# Substitutions in a nanobody modelled against a Lactobacillus PRD domain

A site that mixes exposed aromatic and aliphatic side chains with basic residues and polar loops poses a chemical problem: a binder must cover the greasy surface without leaving nearby polar groups short of partners. The site here belonged to a PRD domain-containing protein from Lactobacillus, and the binder was a 115-residue nanobody. Every structure and binding outcome below was computed, not measured.

Target sequence: MQITNLISGIISIIQFQYKLTLDTNSFNYSRFITHLRILLVRLLRNHPNPNQKLDPSLLSFMKIKYNKAYDTAERIATYLHSKMGWTLDSDDKFYLVLHIFRVTSRQEK

Starting nanobody: QVQLQESGGGLVQPGGSLRLSCAASGSVSDILFMGWYRQPPGKQREWVATIFLDGATVYADSVKGRFAISRDNAKNTVYLQMNDLKPEDTAVYYCNANLSGSSSWGQGTQVTVSS

Here is the predicted structure of the unmutated complex.
């Protein structure tokens, strides 16, 4: 329930930012929901981030190259902090940026 | 899960070239980005280069202009072309594939740059 509500909020933020409706039947959407669920469950259980720590140059590159997805990820981070008191680390944001980019790229044509 | 197999390492003289390959298999559609790391003798593993889903590339300063990362999507293979090799490039080179919530590493391939 709580995770499902958070996912709905995240999807709403993305759809608002991109002025589109995500295709809930697509492979990329299914992948995105799976990754969101993994992230949110980890944050809820306060488990450490299992991903490799990323070089600061990668993080800087992402902010510039995928700027719209980065801005959207920042809004999602604010939403999660407001709802749960969670703080996404830079590596969590980095992966979120790539997922947002992937799920939205094929729908912007 | 994703499995990675590196190849192409070896012994080369300074100024020489090598091309490393990393073949990915398994759940390759889950990969967000791939890259190369290296571990010089007695040192920590360090980042070398990354290639993203859209083909964008980024390099560590120590290899810019000498190394080129590329990908063949049909073969699910990433390459690292290493030119103008120097003794300080001597290391075990590891391929890395990153998925949300996990990453996969190859077993590594030795590159030795020696007179």
């Amino acid at each position: 329930m709580q995770i499902t509500n958070l996912i709905s909020g995240i999807i709403s933020i993305i759809q608002f930012q991109y002025k589109l409706t995500l295709d809930t039947n697509s492979f990329n959407y299914s992948r995105f929901i799976t990754h969101l669920r993994i992230l949110l469950v980890r944050l809820l259980r306060n488990h450490p981030n299992p991903n490799q720590k990323l070089d600061p140059s990668l993080l800087s590159f992402m902010k510039i190259k995928y700027n719209k997805a980065y801005d959207t990820a920042e809004r999602i981070a604010t939403y999660l902090h407001s709802k749960m008191g969670w703080t996404l680390d830079s590596d969590d944001k980095f992966y979120l940026v790539l997922h947002i980019f992937r799920v939205t790229s094929r729908q912007e044509k | 899960q994703v499995q990675l197999q590196e190849s192409g390492g070896g012994l080369v003289q300074p100024g020489g070239s090598l091309r490393l390959s990393c073949a990915a298999s398994g759940s390759v559609s889950d990969i967000l980005f791939m890259g190369w790391y290296r571990q010089p003798p007695g040192k920590q593993r360090e980042w070398v280069a990354t290639i993203f889903l859209d083909g964008a590339t980024v390099y560590a300063d120590s290899v810019k202009g000498r190394f080129a990362i590329s990908r063949d999507n049909a073969k699910n293979t990433v390459y690292l072309q290493m030119n103008d090799l120097k003794p300080e490039d001597t290391a075990v080179y590891y391929c890395n594939a990153n998925l949300s919530g996990s990453s996969s590493w190859g077993q590594g391939t030795q590159v030795t740059v020696s007179s």

Numbering runs sequentially along each chain and follows no antibody scheme. Each candidate was compared with its parent, the best design up to that point.

## CDR1 and CDR2 near the target's arginines

The first candidate carried L53F in CDR2, where the leucine had rested against target R102. Against the parent, the predicted advantage went to the variant. The phenylalanine kept R102 and also reached target F101, probably because a broad ring can span an arginine and its aromatic neighbour. The substitution was carried forward.

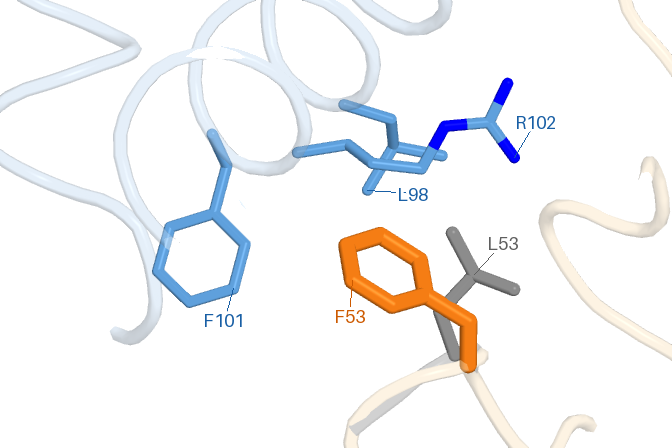
L53F beside target L98, F101 and R102, with the old side chain gray, the new one orange and target residues blue. In every panel, a dashed line is a polar contact in that particular model; only those that persist from model to model count as bonds in the text.

In S29Y + F53D, the CDR1 serine had made a backbone hydrogen bond to target R31, and the phenylalanine had touched target F101 and R102. The pair was predicted to strengthen binding and was kept. The tyrosine lay against target F27, R31 and R106 and hydrogen-bonded to N28, while the aspartate formed salt bridges with R102 and R106. Either added coverage or charge pairing could have been responsible.

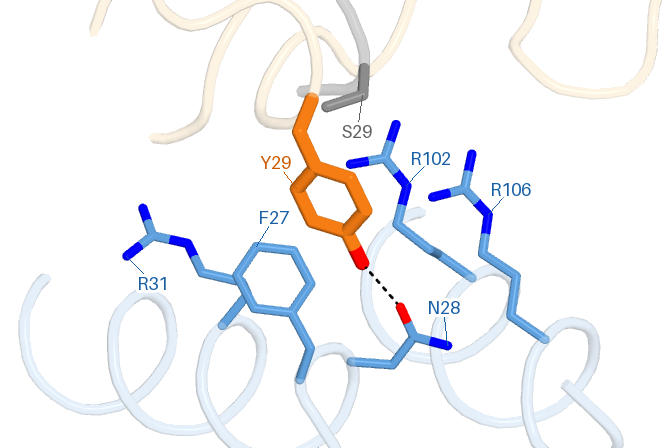
S29Y with target F27, N28, R31, R102 and R106.

Y29M + T50S + D54S + S100A replaced that tyrosine, a threonine touching target L58, an aspartate contacting target Y66 and F101, and a serine hydrogen-bonded to target H99. With these in place, the model appeared to underperform the parent. The methionine lost target N28, R31 and R106, and the new serines largely gave up L58 and F101. The alanine could not bond to H99. These scattered losses plausibly added up.

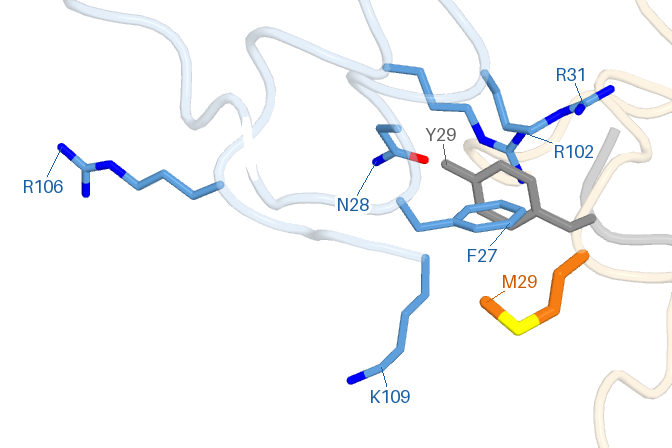
Y29M with target F27, N28, R31, R102 and R106.

Y29S + F52I + D53F + G101Y removed the same tyrosine and the salt-bridging aspartate. Binder F52 had touched target L58, F61, M62, Y66 and L98, and binder G101 had only grazed target P50 and N51. Predicted binding improved greatly, and this candidate became the parent.

The isoleucine retained target F61, Y66 and L98, the restored phenylalanine met L98, F101 and R102, and the new tyrosine reached I38. This design differed from the first candidate only by F52I + G101Y, so those two together evidently helped. The smaller isoleucine may have let its neighbouring ring settle against target L98.

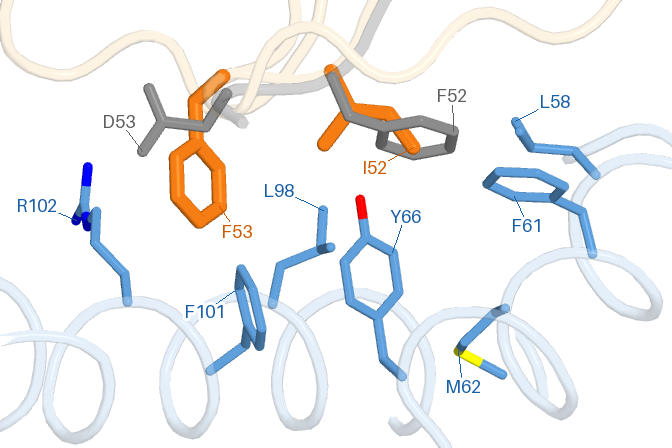
F52I + D53F with target L58, F61, M62, Y66, L98, F101 and R102.

## The hydrophobic centre and its borders

In I31L + F33P + F53L + S100R, the isoleucine had skimmed target R102. Binder F33 had sat among target L54, F94, Y95 and L98, binder F53 against L98, F101 and R102, and binder S100 had hydrogen-bonded to target N51 and H99. The comparison favored the parent by a large predicted margin.

The arginine formed salt bridges with target D89, D91 and D92 but came close to the like-charged R42. The proline kept only target L98, and binder D30 lost its salt bridge to target R31. The new ion pairs apparently could not offset the disruption, although no single substitution could be blamed.

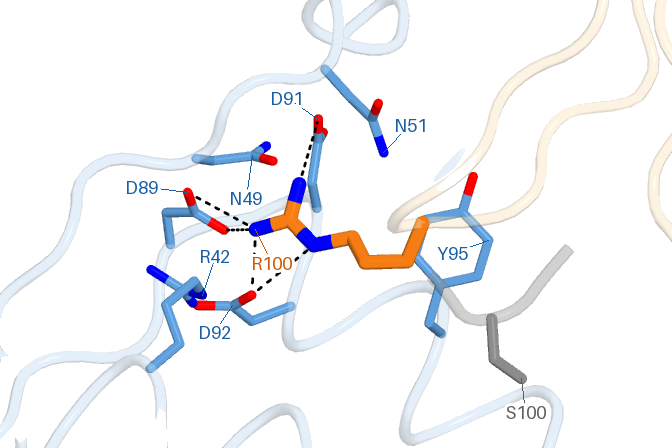
S100R with target R42, D89, D91, D92 and Y95, with the old binder laid onto the new pose.

S29N changed a serine that had only brushed target F27 and R102. It left predicted binding essentially as it was, and the parent was retained. The asparagine leaned on F27, a contact that seemed to add little at the edge of the site.

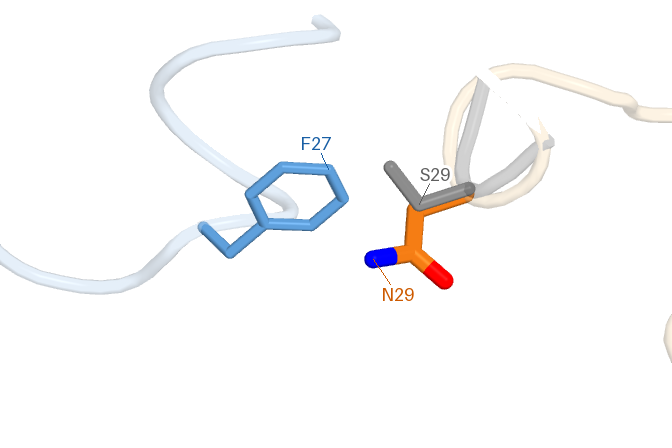
S29N with target F27.

F33Q took the CDR1 ring out from among target L54, F94, Y95 and L98. With glutamine there, the nanobody was expected to bind less well than the parent. Only the F94 contact remained, and new hydrogen bonds elsewhere did not compensate. A flexible polar amide was probably a poor substitute for a ring in so hydrophobic a setting.

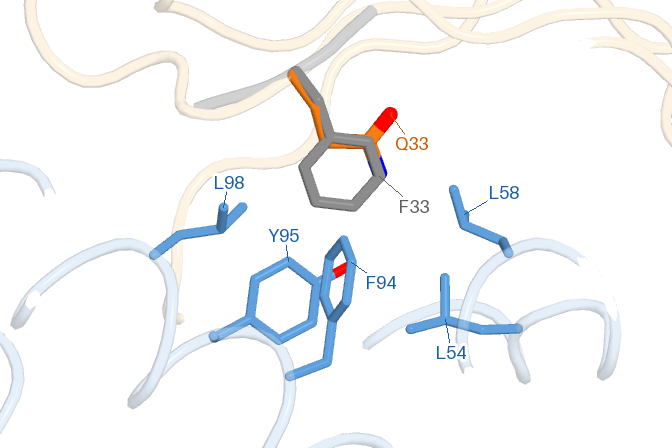
F33Q with target L54, L58, F94, Y95 and L98.

T50M lengthened a CDR2 side chain that had touched target L58. Computed binding held about steady, so threonine stayed. The methionine added target F94, but binder F33, W47 and I52 lost target L54, S57 and F61, respectively. The extra bulk seemed to redistribute the packing with no net gain.

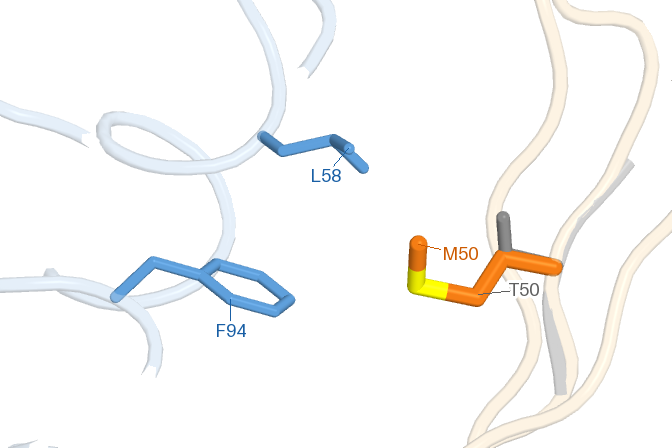
T50M with target L58 and F94.

S100L replaced the CDR3 serine that had touched target H35 and bonded to H99 and, through its backbone, to N51. Here the predicted advantage lay with the parent. The leucine contacted target T34, H35 and H99 but made neither hydrogen bond. This suggested that a small hydroxyl suited the histidines better than nonpolar bulk did, consistent with the earlier alanine and arginine candidates.

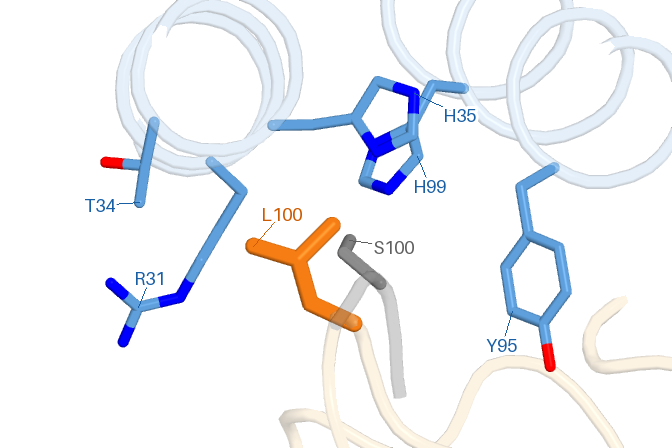
S100L with target R31, T34, H35, Y95 and H99.

In V58S + S102G, the CDR2 valine had covered target L58 and F61, whereas the CDR3 serine had scarcely reached target N51. The pair weakened predicted binding sharply. The new serine kept only F61, binder I52 lost target F61 and L98, and binder W47 lost target S57. The glycine remained marginal. Loosened packing around the former valine was the likelier cause, though added CDR3 flexibility could not be excluded.

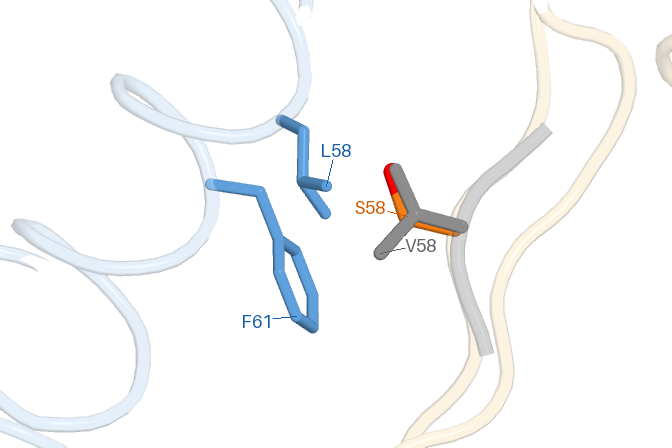
V58S with target L58 and F61.

V28T + I52F + V58A + S103Q altered that valine again, along with the isoleucine against target F61, Y66 and L98. Binder V28 and S103 had made no stable contact. With this set, the modelled binder fell short of the parent. The phenylalanine added target L58, M62 and F94 and the glutamine reached N51, while the alanine lost L58 and the threonine found no partner. Wider contact was thus no guarantee of better fit, and the ring may have replaced the two branched side chains poorly.

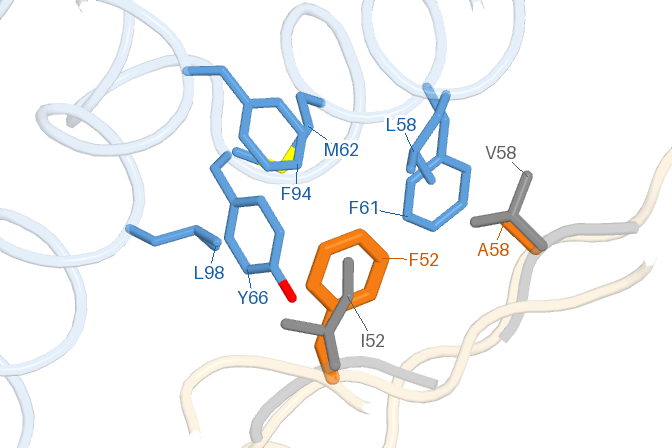
I52F + V58A with target L58, F61, M62, Y66, F94 and L98.

## CDR3 and the neighbouring CDR1 and CDR2 contacts

Y101N exchanged the tyrosine that had rested on target I38. Predicted binding was about unchanged, and the tyrosine was retained. The asparagine also touched I38, implying that this contact did not require an aromatic ring.

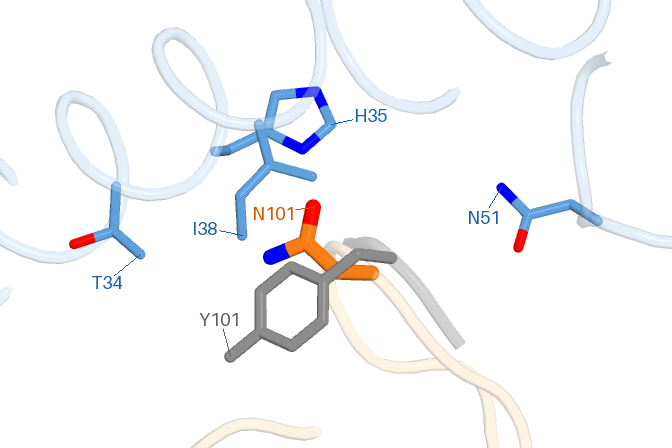
Y101N with target T34, H35, I38 and N51.

S103E replaced a CDR3 serine with no lasting target contact. Set against the parent, the variant held the predicted advantage and was carried forward. The glutamate lay along target N51 and Q52, with its backbone bonded to N51 and its side chain to the backbone of Q52. Its reach and its hydrogen-bond-accepting carboxylate probably helped fasten CDR3 to this target loop.

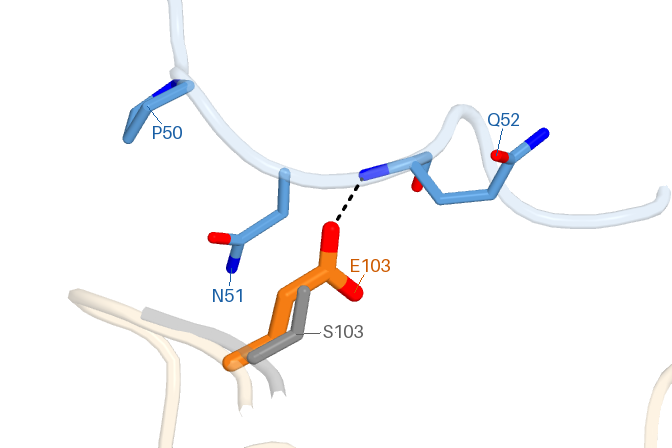
S103E with target P50, N51 and Q52.

F33D put an acid in place of the ring that contacted target L54, F94, Y95 and L98. It was computed to weaken binding severely. The aspartate hydrogen-bonded to Y95 but lost the ring's nonpolar contacts. As with glutamine, the hydrophobic patch was left poorly covered, and the cost of burying a charge likely deepened the loss.

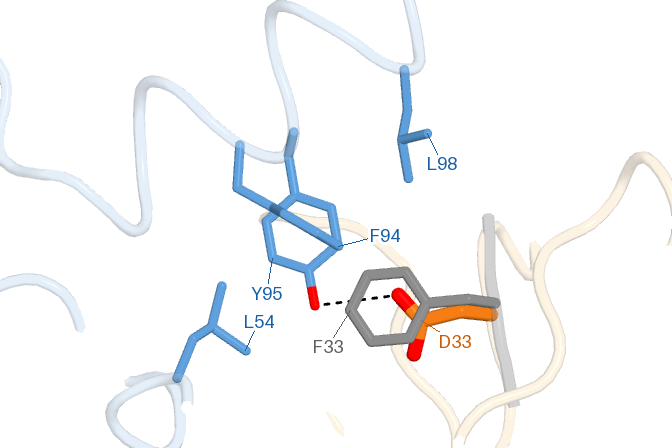
F33D with target L54, F94, Y95 and L98.

I52F + V58A + Y101G + E103D changed the branched CDR2 pair covering target L58, F61, Y66 and L98, the tyrosine on target I38, and the glutamate along target N51 and Q52. So altered, the model appeared to trail the parent by far. The ring again spread to target L58, M62 and F94, but Y66 slipped away. The alanine lost L58 and the glycine lost I38, while the aspartate kept the Q52 backbone bond with less surrounding contact. The repeated setback with I52F + V58A cast suspicion on that pair without isolating it.

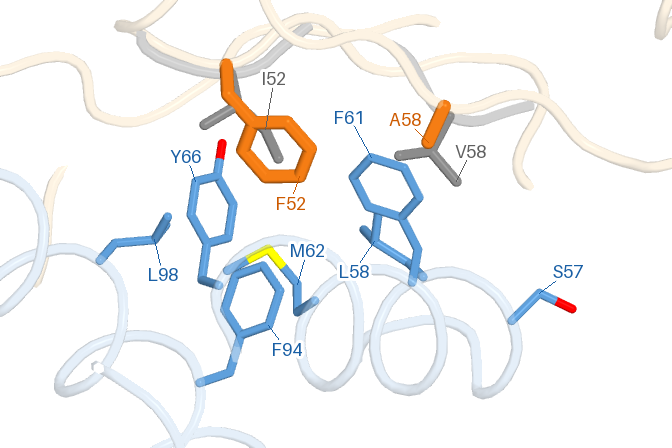
I52F + V58A with target S57, L58, F61, M62, Y66, F94 and L98.

In D54V + N98Y + L99Y + Y101M, the aspartate had hydrogen-bonded to target Y66 and the asparagine to target Y95. The leucine had grazed target H99, and the tyrosine had touched target I38. Predicted binding deteriorated greatly. The methionine engaged target H35, I38, L39 and N51, but binder V54 and Y98 touched the target tyrosines without bonding to them, and binder Y99 made no stable contact. The loss of those hydrogen bonds was a plausible cause among several.

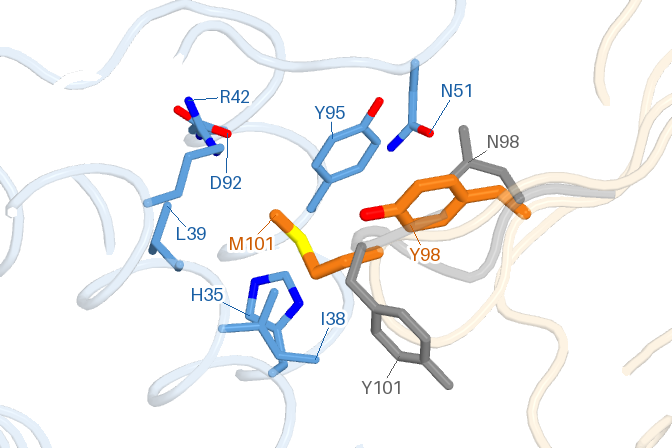
Y101M + N98Y with target H35, I38, L39, R42, N51, D92 and Y95.

## What the predictions favor at this site

The best design carried F52I + L53F + G101Y + S103E. It had a confidently modelled interface and was predicted to bind far better than the starting nanobody.

Final nanobody: QVQLQESGGGLVQPGGSLRLSCAASGSVSDILFMGWYRQPPGKQREWVATIIFDGATVYADSVKGRFAISRDNAKNTVYLQMNDLKPEDTAVYYCNANLSYSESWGQGTQVTVSS

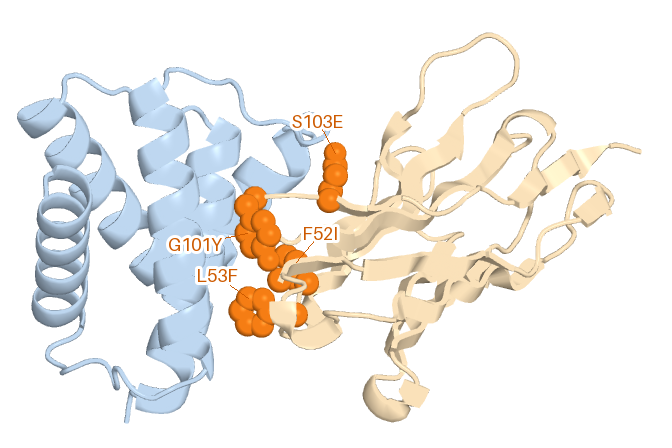
The whole final complex, with the target pale blue, the binder pale orange and side chains that differ from the start as orange spheres.

The predictions favored a hydrophobic centre bordered by hydrogen bonds. Binder F33 had the clearest support, as a ring against target L54, F94, Y95 and L98. Binder F53 suited target L98, F101 and R102. Branched I52 and V58 covered the surface around target F61, though the evidence for them came from combined substitutions.

At the border, the models favored a small hydroxyl at binder position 100 for target H99 and a glutamate at 103 for the target's N51–Q52 loop. Binder D54 and N98 appeared worth keeping as partners for target Y66 and Y95, with less certainty. Binder positions 29, 50 and 101 tolerated the single replacements tried.

The predictions argued against polar or charged residues at binder position 33, nonpolar bulk at 100 and, more tentatively, a smaller side chain at 58. New contacts, even salt bridges, generally brought no predicted benefit when they came at the expense of the central packing.